The target was a BON domain-containing protein from an Armatimonadota bacterium, possibly a single domain of it: MVGGTAMAAEDKEIMRLVHREFAKRPIEASRLAVYASRGVVYLHGQISILRGHDINLKEELETVITILKQRTGIRDVINQVTLR

The starting binder was a nanobody of 122 residues: QVQLQESGGGLVQAGDSLRLSCTTSGSTSSINTVGWFRQAPGEEREFGASINRDGSTNYADSVKGRFTISRDNAKNTVYLQMNSLKAEDTAVYYCAATTLSFGRGGLFFEYWGQGTQVTVSS

Structure prediction before any mutation:
Amino acid sequence: MVGGTAMAAEDKEIMRLVHREFAKRPIEASRLAVYASRGVVYLHGQISILRGHDINLKEELETVITILKQRTGIRDVINQVTLR
Amino acid sequence: QVQLQESGGGLVQAGDSLRLSCTTSGSTSSINTVGWFRQAPGEEREFGASINRDGSTNYADSVKGRFTISRDNAKNTVYLQMNSLKAEDTAVYYCAATTLSFGRGGLFFEYWGQGTQVTVSS
Repeated sequence: MVGGTAMAAEDKEIMRLVHREFAKRPIEASRLAVYASRGVVYLHGQISILRGHDINLKEELETVITILKQRTGIRDVINQVTLR
Repeated sequence: QVQLQESGGGLVQAGDSLRLSCTTSGSTSSINTVGWFRQAPGEEREFGASINRDGSTNYADSVKGRFTISRDNAKNTVYLQMNSLKAEDTAVYYCAATTLSFGRGGLFFEYWGQGTQVTVSS
């Protein structure tokens, strides 16, 4: 195929679920980069603790990944995020 | 829908510069962010850089200072200027785009180009 491939409707819904899980937490995610393909979620980029909060960022990310792996339609989550 | 076409790849020598282009078509006014990823043989696809609608940019540490992302809206084209190329920059380079806007909630890449090969020889 020339010109690229559009994301499937299921992958768009997965992307919204990922967004909602991060949004529940005091995580600065403006530099988080995400895509989904065939039910696998790929996390890239960077996250940090939202200004004014004190959390264990590594544990929060691990919790998000665990929740996502249990969701309908998500087969796996590949974590390549840098914690800042 | 949005289509993306990369161009500008090729064979260069270490230390050279190369500019990649990503031309967008279709519903281009709905694009919020364009980014570049790369994938070396046997490795996972790696984020490189992105440029948002407001012109702000984001770079992976591995390319910061050497790569510059920029945009020409009149041509619906995003560029990746790659300077001081090294053998480890050898990869297929993909451009990707999102029309979803989550503000501070991250970049969620929906549309992908086919990739362009960049090979850096010593």

The site comprised a target helix bearing K12, M15, R16 and H19, the strand from L32 to Y35 with nearby H44, and loops around T5 to M7 and A29 to R31. The nanobody's CDR3 ran along the strand, pairing backbone to backbone and presenting side chains to the helix. Its framework residues F37, F47 and W112 rested on the target's A33, Y35 and H44, while CDR2 reached the target's R31.

All structures and binding effects described here were computed, and none was measured. Residues are numbered sequentially along each chain, without an antibody numbering scheme, and every substitution was in the binder.

## Round 1: position 109

F109->N, in CDR3, was predicted to impair binding. The phenylalanine had lain against the target's A33 while its backbone hydrogen-bonded to V34. With asparagine, no reliable binding pose emerged. Asparagine has the same backbone groups, so the likelier loss was the broad nonpolar side chain covering the strand.

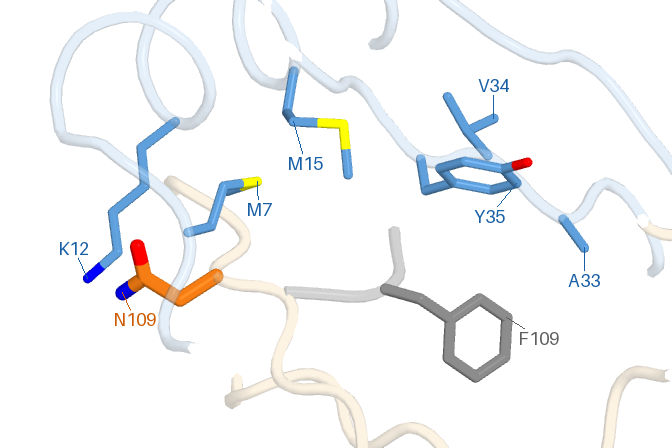
F109->N laid onto the earlier pose near the target's A33, V34 and Y35, with the old side chain gray, the new one orange and target residues blue. Each close-up shows one of several predicted models, with close polar atoms joined by dashes; a bond that most other predictions lack is treated as absent in the text.

## Round 2: position 58

N58->T left predicted affinity essentially unchanged, and the starting design remained the running best. In CDR2, asparagine had both touched the target's R31 and hydrogen-bonded to it. Threonine kept the touch but lost the bond, suggesting that this bond contributed little.

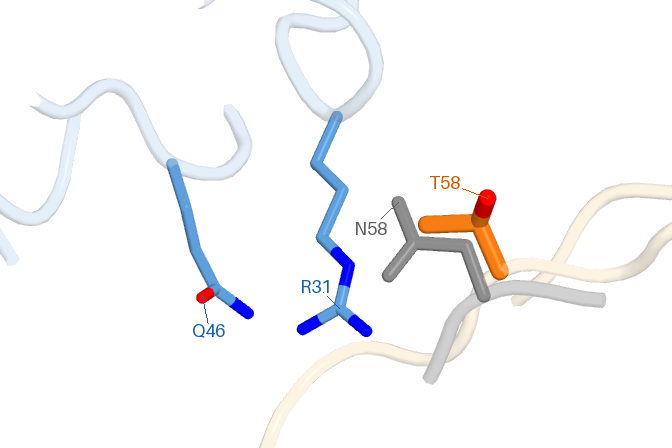
N58->T beside the target's R31 and Q46.

## Round 3: position 108

With F108->L, predicted affinity was lower. This CDR3 ring had nestled among the target's M15, V18, H19 and V34, bridging helix and strand. Leucine is also hydrophobic, but it is smaller and lacks a flat face, and the variant could not be placed with confidence. It may have left too much of that space unfilled.

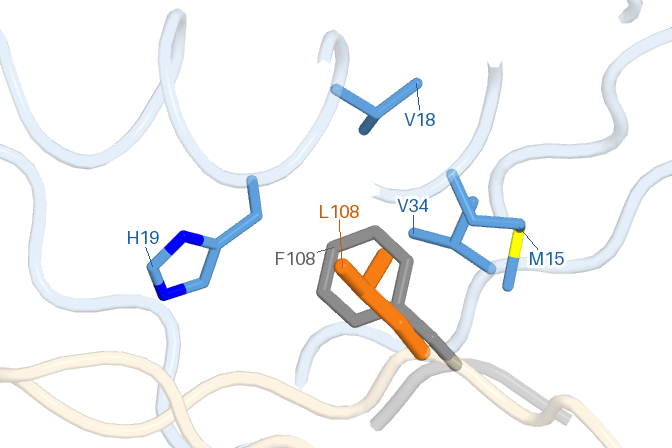
F108->L among the target's M15, V18, H19 and V34.

## Round 4: positions 104, 108 and 111

R104->Y + F108->V + Y111->W was predicted to weaken binding. Within CDR3, R104 had bonded through its backbone to the target's S30, F108 had bridged helix and strand, and Y111 had leaned on the target's A6. The new pose was uncertain. Shrinking residue 108 was a plausible cause after round 3, but the three effects could not be separated.

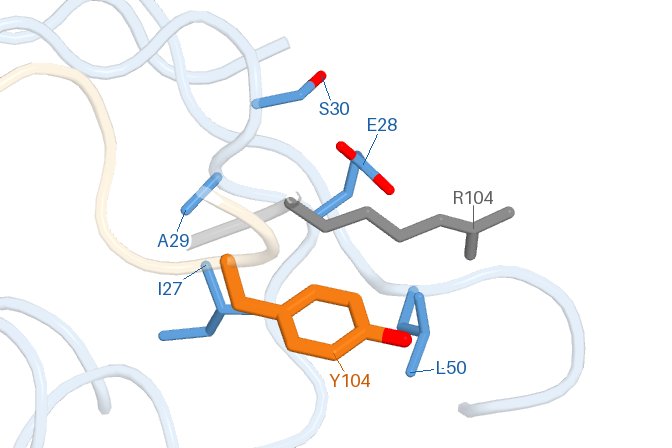
R104->Y laid onto the earlier pose, near the target's E28, A29 and S30.

## Round 5: position 106

G106->L lowered predicted affinity. The CDR3 glycine had made a backbone hydrogen bond to the target's A29, just before the strand, and the leucine variant had no dependable pose. Adding a side chain both takes up room and narrows the shapes a backbone can adopt, and either may have disturbed this version of the loop.

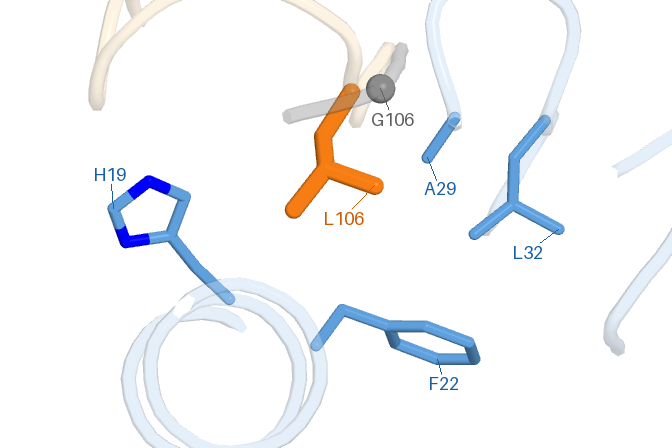
G106->L with the target's H19, F22, A29 and L32.

## Round 6: positions 58, 102 and 105

The combination N58->L + F102->R + G105->P was predicted to impair binding. N58 had bonded to the target's R31, F102 had lain on R16 and H19, and G105 had only grazed H19, A29 and L32. No convincing complex was modelled. Arginine brought positive charge toward the target's R16 and proline restricted the CDR3 backbone, so more than one explanation was available.

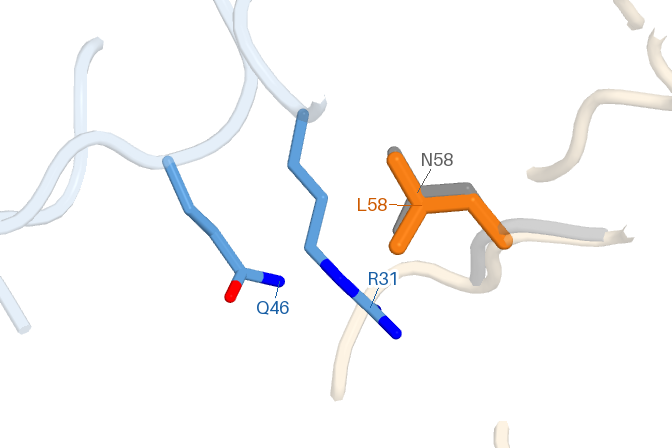
N58->L laid onto the earlier pose, next to the target's R31 and Q46.

## Round 7: position 100

L100->W made no clear difference to predicted binding and was not kept. The CDR3 leucine had just brushed the target's M15 and R16, whereas tryptophan settled against R16. Aromatic rings often pair well with arginine, but here the added contact brought no evident gain.

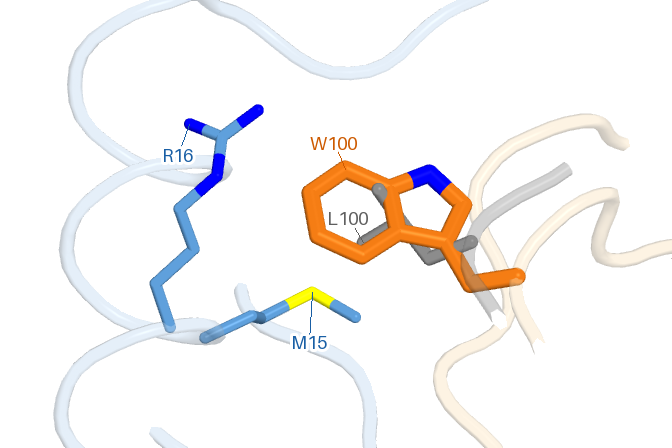
L100->W near the target's M15 and R16.

## Round 8: position 106

Predicted affinity fell with G106->R. As with leucine, a pose in which glycine bonded to the target's A29 gave way to an uncertain one. A long, charged side chain was perhaps hard to accommodate near the target's nonpolar F22 and L32, although charge could not explain the leucine result.

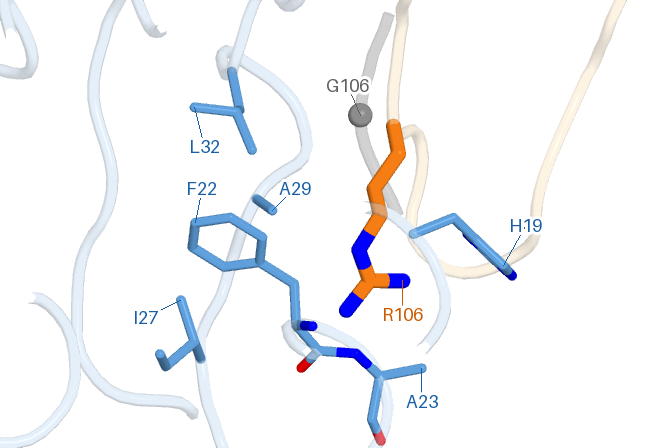
G106->R amid the target's H19, F22, A29 and L32.

## Round 9: positions 102, 108 and 109

F102->L + F108->L + F109->L was expected to bind less tightly than the running best. The three rings had covered the target's R16 and H19, the space between M15 and V34, and A33, respectively. With leucines, the binder found no well-defined position. F108->L had already been unfavorable alone, so this said little about the other two.

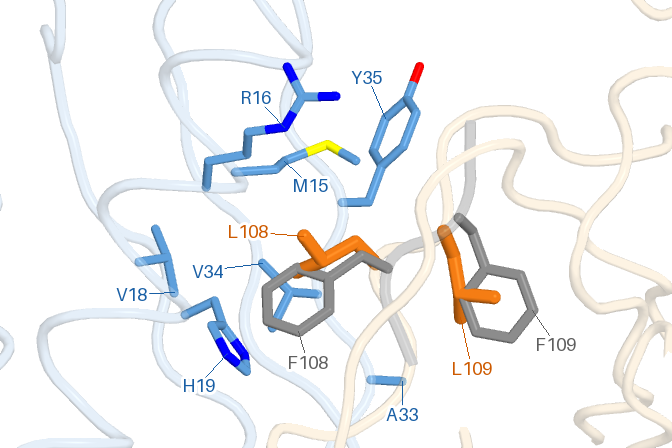
F108->L and F109->L with the target's M15, H19, A33 and V34.

## Round 10: positions 108, 109 and 111

For F108->V + F109->M + Y111->V, predicted affinity was lower. Aromatic side chains that had met the target's helix, strand and A6 all became aliphatic, and the resulting pose was unreliable. Staying hydrophobic was apparently not enough, though no single substitution could be blamed.

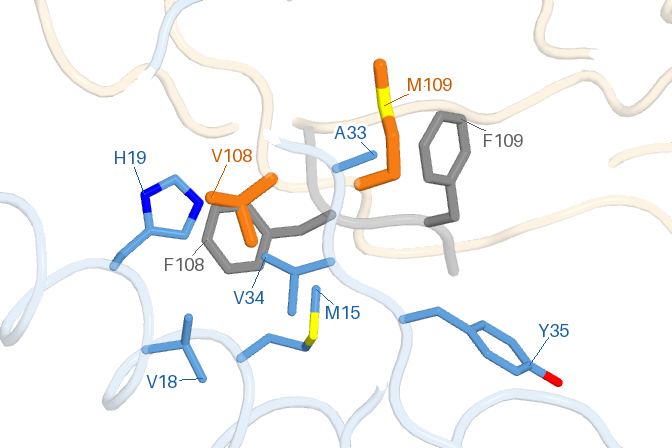
F108->V and F109->M near the target's M15, V18, A33 and V34.

## Round 11: position 102

F102->K was predicted to impair binding, leaving the starting design as the running best. Phenylalanine had offered a neutral face to the target's R16 and H19, and the lysine variant could not be confidently placed. Like arginine in round 6, lysine removed the ring and put positive charge near R16, and either could have been costly.

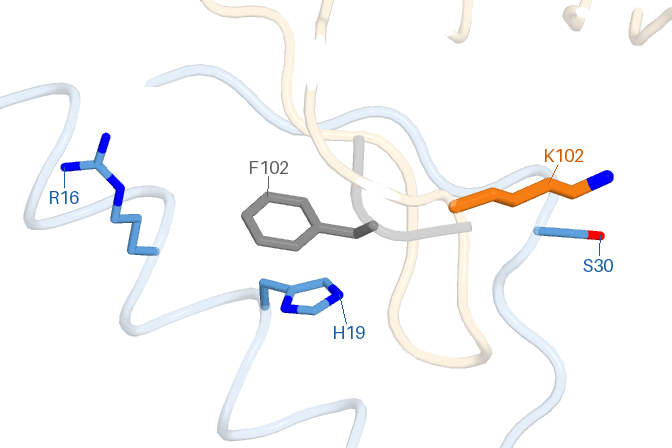
F102->K beside the target's R16 and H19.

## Round 12: position 101

S101->N was predicted to improve binding greatly, and the variant became the running best. Neither serine nor asparagine at this CDR3 position kept a consistent contact with the target, so the contacts did not explain the gain. An effect on the loop's own shape was one possibility.

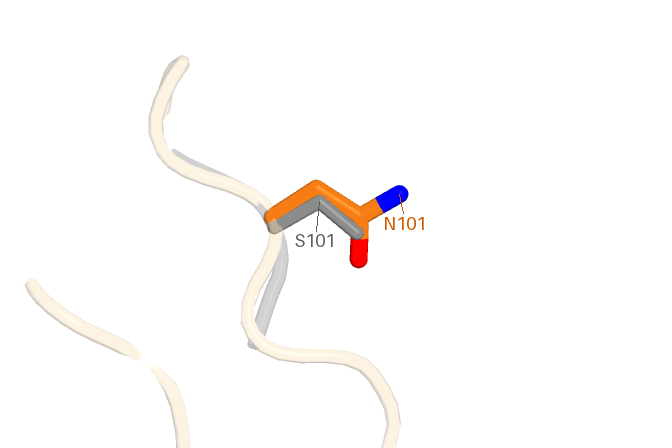
S101->N, with no target residue close enough to be drawn.

## Round 13: position 108

On the new running best, F108->I gave much lower predicted affinity. The ring had still been seated among the target's M15, V18, H19 and V34, and isoleucine yielded no trustworthy pose. As with leucine, a smaller side chain seemed unable to fill this space unaided.

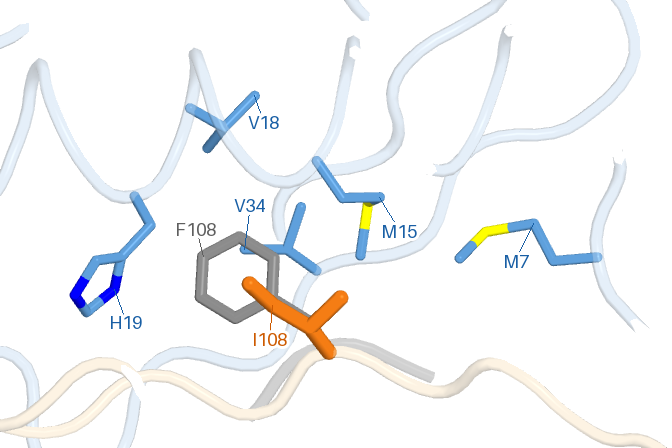
F108->I among the target's M15, V18, H19 and V34.

## Round 14: position 109

F109->W was predicted to impair binding severely. Phenylalanine's contact with the target's A33 and its backbone bond to V34 gave way to an ill-defined complex. Since both a smaller polar residue and a larger aromatic one had fared poorly, the position probably called for a close match in size and shape.

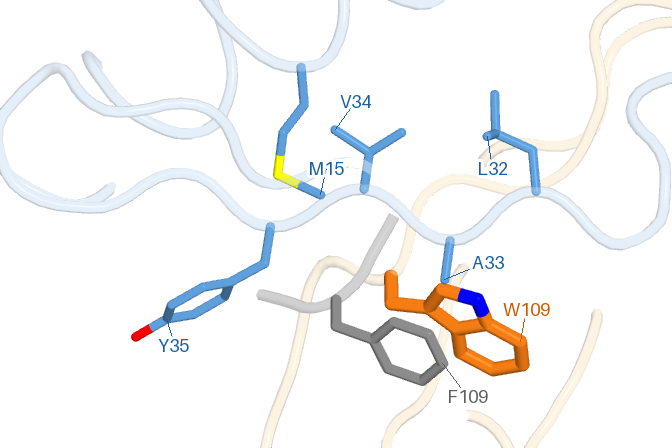
F109->W along the target's L32, A33, V34 and Y35.

## Round 15: position 110

E110->D raised predicted affinity and was carried forward with S101->N. In the running best, this CDR3 glutamate had touched the target's K12 and M15 and formed a salt bridge with K12. Aspartate gave those up, instead resting on the target's M7 and pairing with its backbone, as glutamate had in the starting design. The shorter side chain may have let the backbone settle against that loop, outweighing the lost salt bridge.

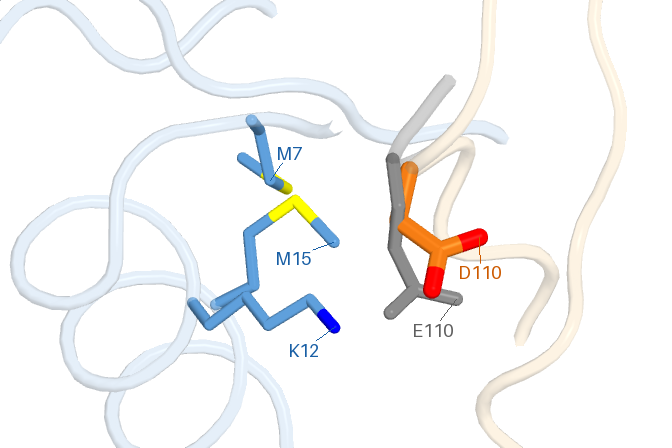
E110->D with the target's M7, K12 and M15.

## Round 16: position 108

F108->I, now alongside N101 and D110, was again predicted to impair binding sharply. Phenylalanine had kept its contacts with the target's M15, V18, H19 and V34, and isoleucine once more left the pose unresolved. The change at 110 had evidently not made the ring dispensable.

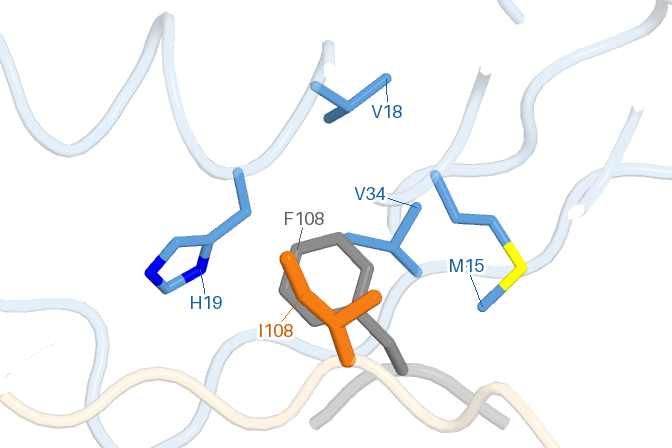
F108->I with the target's M15, V18, H19 and V34.

## Round 17: positions 33, 106 and 108

T33->S + G106->I + F108->I was predicted to improve binding and became the running best. The binder's residue 33, in CDR1, had no lasting target contact before or after. I108 reached the target's M15 and V34 but not V18 or H19. I106 lost glycine's backbone bond to A29 and lay against the target's H19, A29 and L32.

Neighboring contacts shifted too. The binder's F102 gained contact with the target's M15, and the backbones of F102 and G103 hydrogen-bonded to H19. The binder's R104 lost its salt bridge to E28 and its backbone bond to S30, while framework R45 no longer rested on the target's Y35.

Because F108->I alone had been so unfavorable on the same background, one or both of its companions must have compensated. Plausibly, the smaller residue at 108 made room for a side chain at 106, which took over contact with H19. That would also fit the poor showing of L106 and R106 beside F108, but neither G106->I nor T33->S was tested alone.

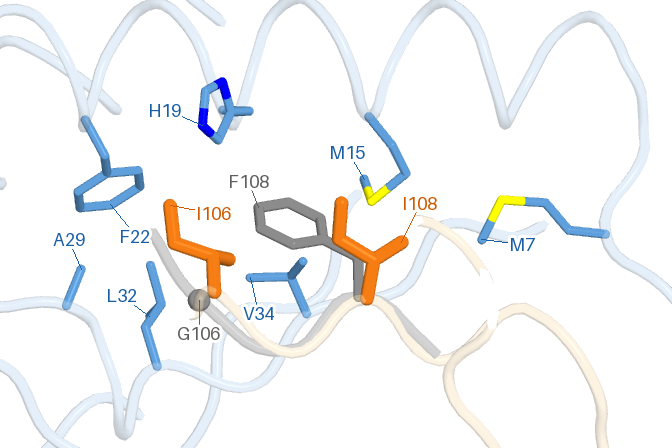
F108->I and G106->I with the target's M15, H19, A29, L32 and V34.

## The resulting design

The best design overall carried T33->S + S101->N + G106->I + F108->I + E110->D. It had a confidently modelled interface and much higher predicted affinity than the start.

Its sequence was: QVQLQESGGGLVQAGDSLRLSCTTSGSTSSINSVGWFRQAPGEEREFGASINRDGSTNYADSVKGRFTISRDNAKNTVYLQMNSLKAEDTAVYYCAATTLNFGRGILIFDYWGQGTQVTVSS

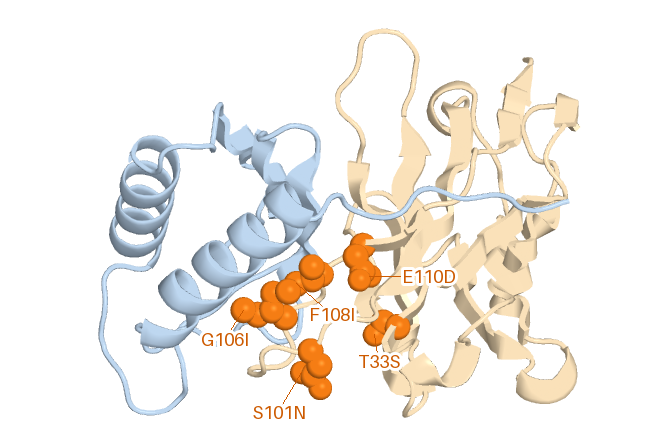
The whole final complex, with the target pale blue, the binder pale orange and side chains that differ from the start as orange spheres.

## What this target wants

The predictions favored a CDR3 whose backbone paired with the target: L107 with L32 and V34, F109 with V34, and D110 with M7, followed by framework W112 with T5. Framework rings F37, F47 and W112 covered the target's A33, Y35 and H44, although they were never varied.

Between the target's helix and strand, the predictions favored well-fitted nonpolar bulk, either F108 with G106 or isoleucine at both positions, the latter seen only with S33 in the binder. They also favored phenylalanine at 102 against R16 and H19, phenylalanine at 109 against A33, aspartate at 110, and asparagine at 101 despite its lack of steady contact. Positions 58 and 100 tolerated threonine and tryptophan without benefit.

The changes to avoid, by these predictions, were a positive charge at 102, asparagine or tryptophan at 109, leucine or arginine at 106 beside F108, and shrinking 108 on its own. Positions 106 and 108 appeared best chosen together.